# Side-chain replacements in a nanobody directed at an HMA domain

A helical glutamate, ringed by residues from two of the binder's loops, is the most distinctive feature of this site on an HMA domain-containing protein from Actinomycetes. The binder is a 118-residue nanobody, numbered sequentially along its chain. Every structure and every change in binding described here is a computed prediction, and none is measured.

Target sequence: MTTTVNVAGMTCGHCVSSVKEELAEVPGVTAVDVDLHSGGVSPVTIESSRELAPAEITEAVAEAGYSVA

Starting nanobody: QVQLVESGGGLVQAGGSLRLSCAASGSDISLYRMGWYRQAPGKERELVAAINRKGRPLYYADSVKGRFTISRDNAKNTVYLQMNSLKPEDTAVYYCAARLRGEYDDYWGQGTQVTVSS

Modelled complex:
Amino acid sequence: MTTTVNVAGMTCGHCVSSVKEELAEVPGVTAVDVDLHSGGVSPVTIESSRELAPAEITEAVAEAGYSVA
Amino acid sequence: QVQLVESGGGLVQAGGSLRLSCAASGSDISLYRMGWYRQAPGKERELVAAINRKGRPLYYADSVKGRFTISRDNAKNTVYLQMNSLKPEDTAVYYCAARLRGEYDDYWGQGTQVTVSS
């Protein structure tokens, strides 16, 4: 399954790594790709083995220090 | 490389409680998202609960919400599953699983049997 969300507030590679690490902790996530748009809204594509609730994604992104737009 | 050993399983009557423990060695558990899975005979292994590295629960299966609580004690290198109001359908082998920060593969324990009689 593939889910794409837009994440605001990322500015650098460290930001990308933090978001990837937090999403990887969500059960069922198998891959995360970030298309960084520094200073704007960055699309994040999530591959998973199960359907993810929107709150699971929102909470993981918030744990990394960013927000879903 | 982390090794995981589950304990605390056994036979219990419906309505009873058990606490499972998963003791980790070979690595600091604070680096890992932890989870409990279970597998009943003839069924696929299912995720029961997960907890992030900082101790925030990430997931509970609908069938266990309000009855099971996942927790961790990083100082003891151990994760727990408190199981209350047990039902016969909770009968399964319970497995502890660990996922290192930034990775997608899990390390697994050997499992502990939980049997709930009516």

That glutamate is the target's E25, contacted at the start by binder R33 in CDR1 and by R53 and L58 in CDR2. Binder K54 and R56 pair with glutamates on a second helix, while framework L47 and CDR2 Y59 lie against the target's loop residue P27. From CDR3, R99 and Y104 reach the stretch running from the target's A24 into the strand at T30–V32. Each mutant is built on and compared with the working design, meaning the best one so far, and all replacements are in the binder.

## R33E, K54R and Y104I

Here R33E, K54R and Y104I together lower predicted binding. The mutant cannot be placed reliably on the target. Previously, R33 hydrogen-bonded to the backbone of target E25, K54 formed a salt bridge with target E63, and Y104 lay across the strand. A carboxylate near E25 and the loss of the aromatic ring are both plausible liabilities, but their effects cannot be separated.

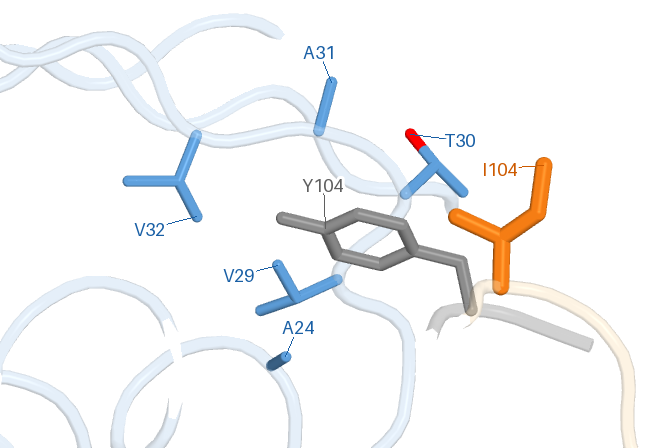
Y104I, laid onto the earlier pose, beside target A24 and V29–V32, with the old side chain gray, the new one orange and the target's residues blue. Dashes in these pictures mark polar contacts in a single prediction; some don't hold up in repeat predictions, and the text doesn't count them.

## G102P

For G102P, predicted binding deteriorates relative to the working design. G102 in CDR3 only grazes target E21, yet the mutant has no dependable bound arrangement. So faint a contact explains little, though proline may deny the loop a backbone shape that glycine allows.

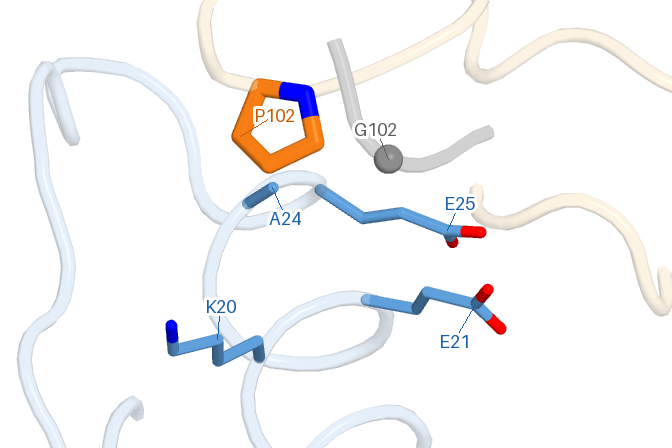
G102P, laid onto the earlier pose, with target K20, E21, A24 and E25.

## R33A and R53I

The mutant carrying R33A and R53I is predicted to bind more strongly than the working design. A33 gives up the arginine's hydrogen bond to the backbone of target E25 but still rests against that residue. I53 loses the salt bridges to target E22 and E25 while keeping the backbone hydrogen bond and the packing on E25. Binder L47 gains contact with target R50, and binder L58 leaves target P27.

Compact nonpolar groups may fit around E25 better than long arginines, whose exposed salt bridges must compete with water. Both replacements are carried forward.

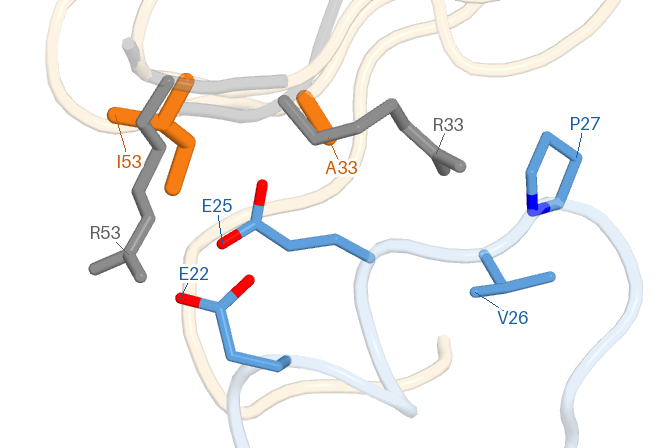
R53I and R33A with target E22, E25, V26 and P27.

## Y104L

Following Y104L, the target is expected to be bound less well than by the working design. Y104 covers target A24 and V29 through V32 and hydrogen-bonds to the V32 backbone, whereas the leucine mutant finds no convincing placement. Leucine is hydrophobic but has neither a flat ring nor a hydroxyl, which suggests that hydrophobicity alone is insufficient here.

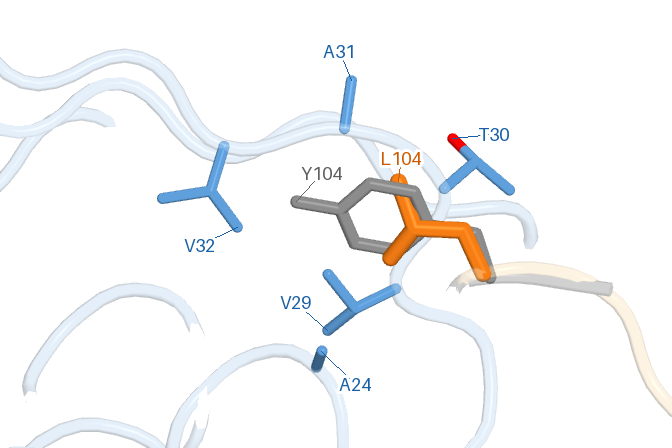
Y104L with target A24, V29, T30, A31 and V32.

## I53V, Y59W and R99I

With I53V, Y59W and R99I, the modelled association seems to deteriorate sharply. In the working design, I53 sits on target E25, Y59 lies against target R50 and E56, and R99 hydrogen-bonds to the backbone of target A24 and V29. The mutant's position is uncertain. An isoleucine side chain cannot donate those hydrogen bonds, although the smaller valine and larger tryptophan may also contribute.

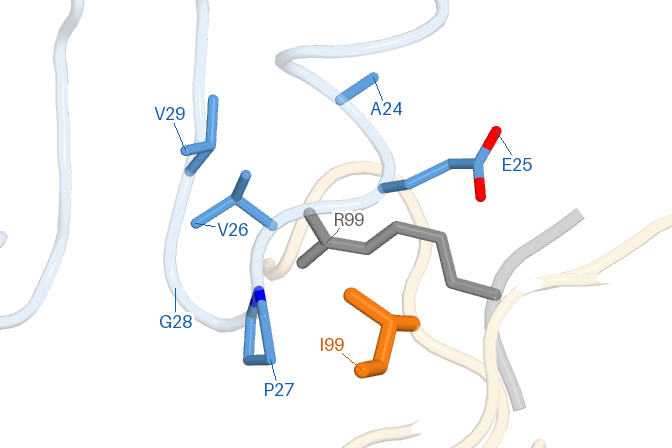
R99I, laid onto the earlier pose, with target A24 through V29.

## N52S

Here N52S raises predicted binding by a wide margin. Both asparagine and serine at this CDR2 position make only marginal contact with target E25, so the contacts do not account for the gain. The smaller side chain might ease crowding or help shape the loop next to I53. S52 joins the working design.

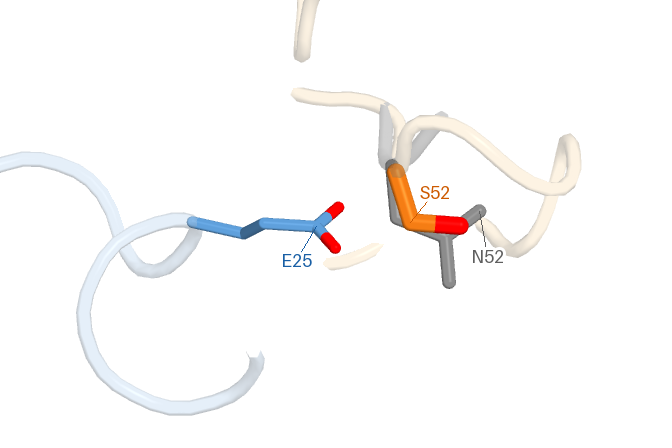
N52S with target E25.

## E103Q

For E103Q, predicted binding persists essentially unchanged. This CDR3 residue just brushes target A24, whether it is charged or neutral. Its charge appears to matter little at such a peripheral position, and the working design keeps E103.

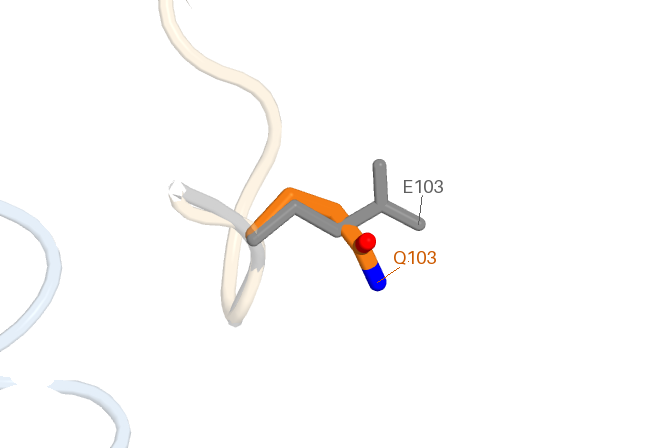
E103Q, with no target residue close enough to be drawn.

## Y59R, R99L and G102R

The mutant combining Y59R, R99L and G102R is predicted to bind far more weakly than the working design. No reliable complex emerges. Leucine cannot reproduce R99's hydrogen bonds to the target backbone, and arginine at 59 puts a positive charge where tyrosine lay against target R50. Arginine at 102 adds bulk where glycine skimmed target E21 and A24. Any of these could contribute.

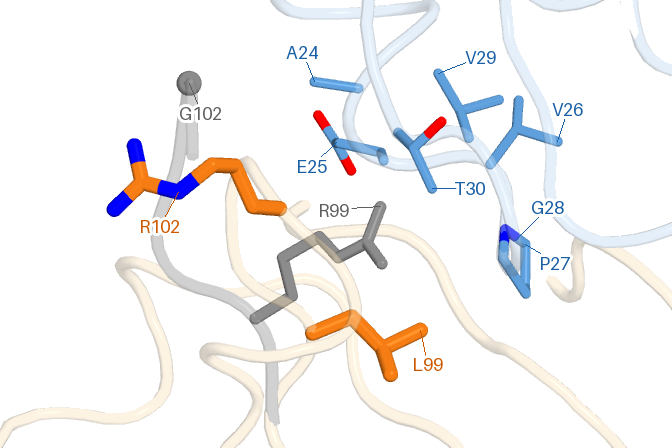
R99L and G102R, laid onto the earlier pose, with target A24 through T30.

## G102N and Y104R

Following G102N and Y104R, the target is expected to be bound much less well than by the working design. The binding geometry becomes uncertain. Arginine is probably a poor substitute for a ring lying on the largely nonpolar patch of target A24, V29, A31 and V32. Asparagine may also disturb the loop at 102, so neither replacement can be singled out.

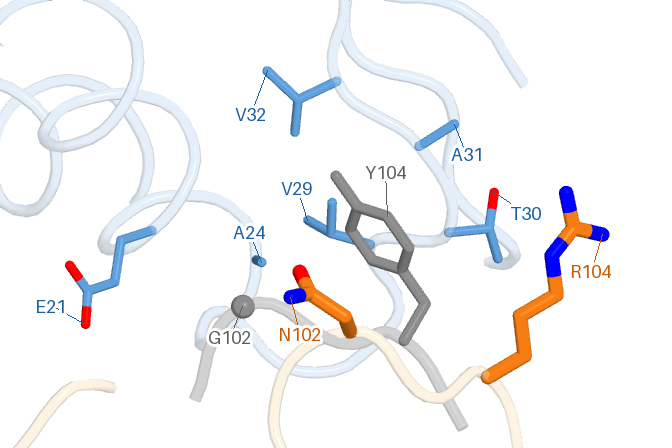
Y104R and G102N with target E21, A24 and V29–V32.

## Y59N and Y104F

With Y59N and Y104F, the modelled association seems to deteriorate greatly. F104 keeps all of the tyrosine's packing but, lacking the hydroxyl, loses the hydrogen bond to the backbone of target V32. N59 trades packing against target R50 and E56 for a hydrogen bond to E56, and binder L47 also loses touch with R50.

A ring at 104 thus appears able to preserve the local fit. The penalty could come from the missing hydroxyl, the reduced coverage of R50, or both.

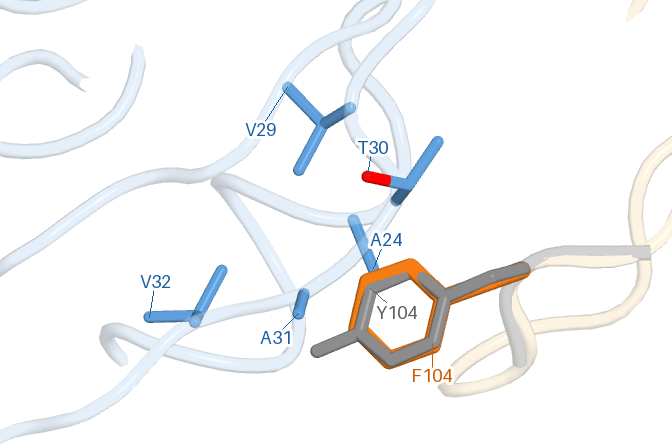
Y104F with target A24, V29, T30, A31 and V32.

## G102D

Here G102D lowers predicted binding. Where glycine made only glancing contact, aspartate brings a negative charge close to target E21. Binder R101 gains a salt bridge to E21 and binder R99 gains packing on target E25, but these do not compensate. Repulsion is a likely factor, and since proline also fares poorly here, glycine's small size or flexibility may matter too.

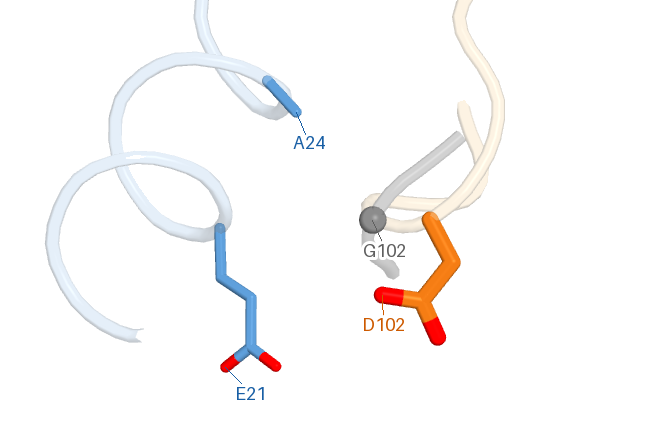
G102D with target E21 and A24.

## A33R, I53Y and R99Y

For A33R, I53Y and R99Y, predicted binding deteriorates steeply relative to the working design. The mutant has no well-defined placement. Larger side chains replace both A33 and I53 around target E25 and may crowd it, while tyrosine is unlikely to reproduce R99's hydrogen bonds to target A24 and V29. The share due to each is unresolved.

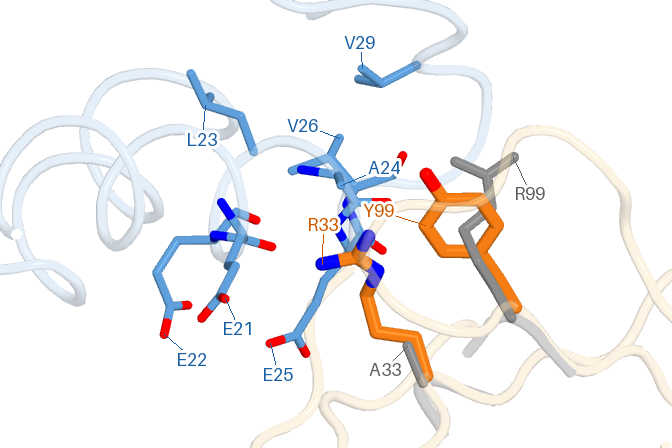
A33R and R99Y, laid onto the earlier pose, with target E21 through V26 and V29.

## R99A

The R99A mutant is predicted to bind far more weakly than the working design. Alanine removes the guanidinium group, a hydrogen-bond donor well suited to the backbone of target A24 and V29, and the complex can no longer be modelled with confidence. This single replacement points to R99 as an anchor, consistent with the large losses in the mutants carrying isoleucine, leucine or tyrosine there.

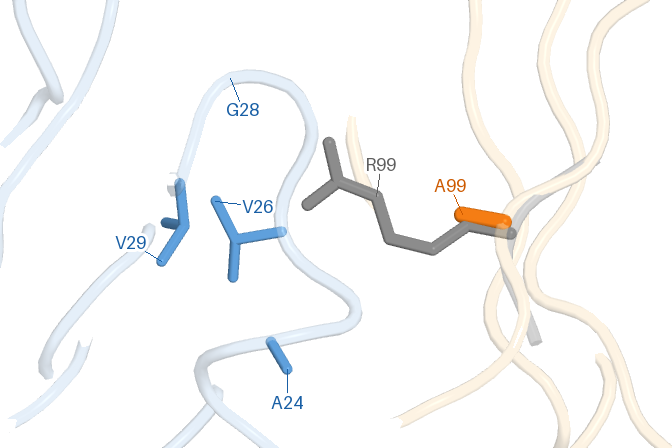
R99A, laid onto the earlier pose, with target A24, V26, G28 and V29.

## I53R

Following I53R, the target is expected to be bound less well than by the working design. Arginine restores the salt bridges to target E22 and E25 and retains the backbone hydrogen bond and packing on E25, but binder L47 loses contact with target R50.

This reversal isolates position 53 and favors isoleucine despite the acidic surroundings. The L47 contact appeared when the two arginines were replaced, so R53 may subtly alter how the whole nanobody sits.

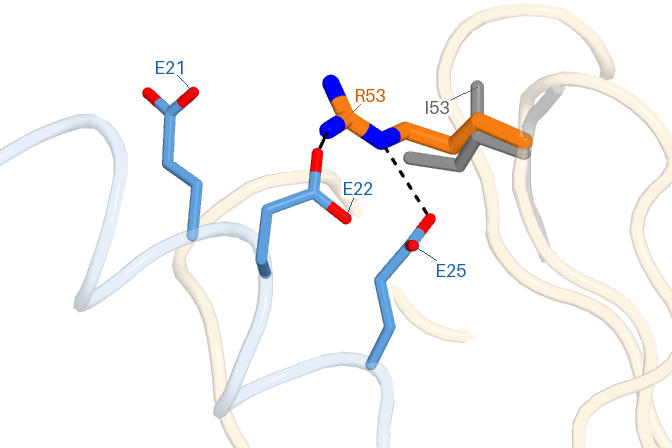
I53R with target E21, E22 and E25.

## A33G, I53L and R56E

With A33G, I53L and R56E, the modelled association seems to deteriorate markedly. The mutant lacks a credible docked position. R56 formed salt bridges with target E59 and E63, which a glutamate would be expected to repel. Glycine and leucine also reshape the surface against target E25, so the charge reversal is only a likely contributor.

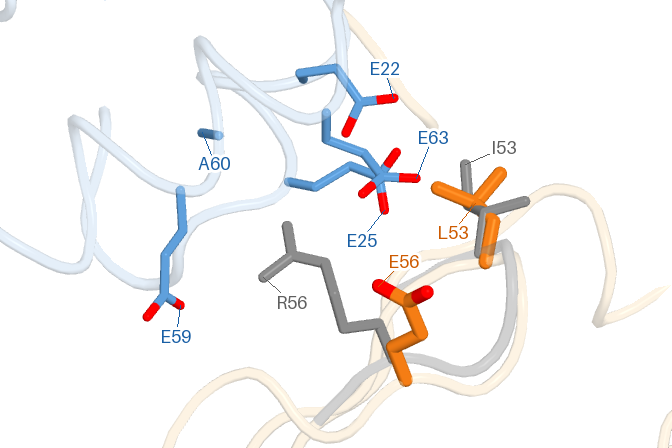
R56E and I53L, laid onto the earlier pose, with target E22, E25, E59, A60 and E63.

## A33Y

Here A33Y lowers predicted binding substantially. Alanine fits against target E25, whereas the tyrosine mutant cannot be located with any certainty. The space probably does not admit a rigid, bulky ring, although the flexible arginine of the starting design could be accommodated.

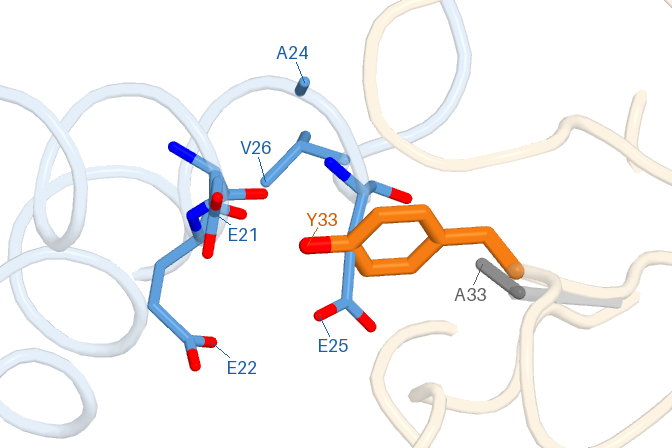
A33Y, laid onto the earlier pose, with target E21, E22 and A24–V26.

## D28T, L31D and E103Q

For D28T, L31D and E103Q, predicted binding improves relative to the working design. Binder positions 28 and 31, both in CDR1, have no persistent target contact before or after, and Q103 still only brushes target A24. The contacts therefore offer no explanation. Because E103Q alone made little difference, an indirect effect of the CDR1 replacements or of the combination is plausible. All three are carried forward.

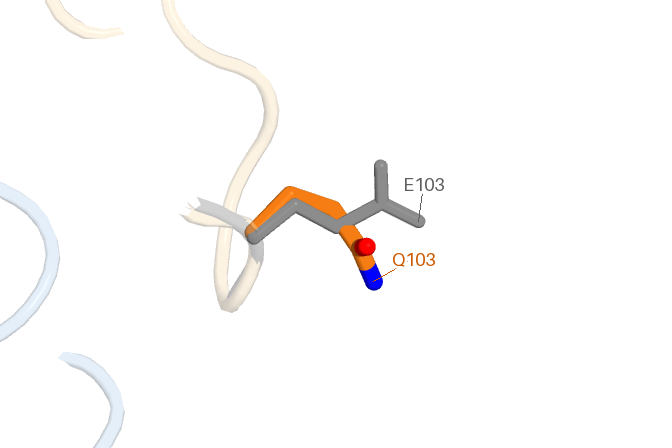
E103Q, without any target residue near enough to appear.

## Final design

This last mutant is the best overall. It carries D28T, L31D, R33A, N52S, R53I and E103Q, has a confidently modelled interface, and is predicted to bind far better than the starting nanobody.

Final sequence: QVQLVESGGGLVQAGGSLRLSCAASGSTISDYAMGWYRQAPGKERELVAAISIKGRPLYYADSVKGRFTISRDNAKNTVYLQMNSLKPEDTAVYYCAARLRGQYDDYWGQGTQVTVSS

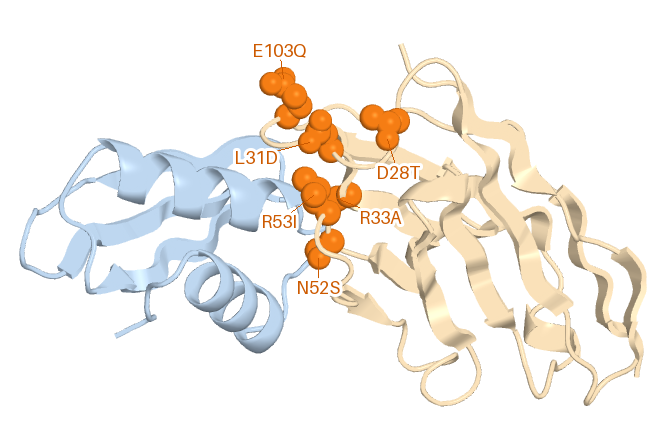
The final complex, with the target pale blue, the binder pale orange and the side chains that differ from the start as orange spheres.

## What the predictions favor

The clearest preferences lie in CDR3: arginine at 99 to hydrogen-bond to the backbone of target A24 and V29, and tyrosine at 104 to cover the adjoining strand and bond to the V32 backbone. Between them, glycine is favored at 102, while 103 tolerates glutamate or glutamine.

Around target E25, the predictions favor compact side chains, with alanine at 33, serine at 52 and isoleucine at 53, alongside binder L58. Binder L47 and A50 cover target P27, and L47 and Y59 lie against target R50. Binder R56 supplies positive charge to target E59 and E63, although the evidence for Y59 and R56 comes only from combined replacements.

The predictions argue against stripping the donor group from 99 or the ring from 104, placing a bulky aromatic at 33, and putting proline or aspartate at 102. They also caution against answering every target glutamate with an arginine, since at 53 a nonpolar side chain is preferred to the salt bridges.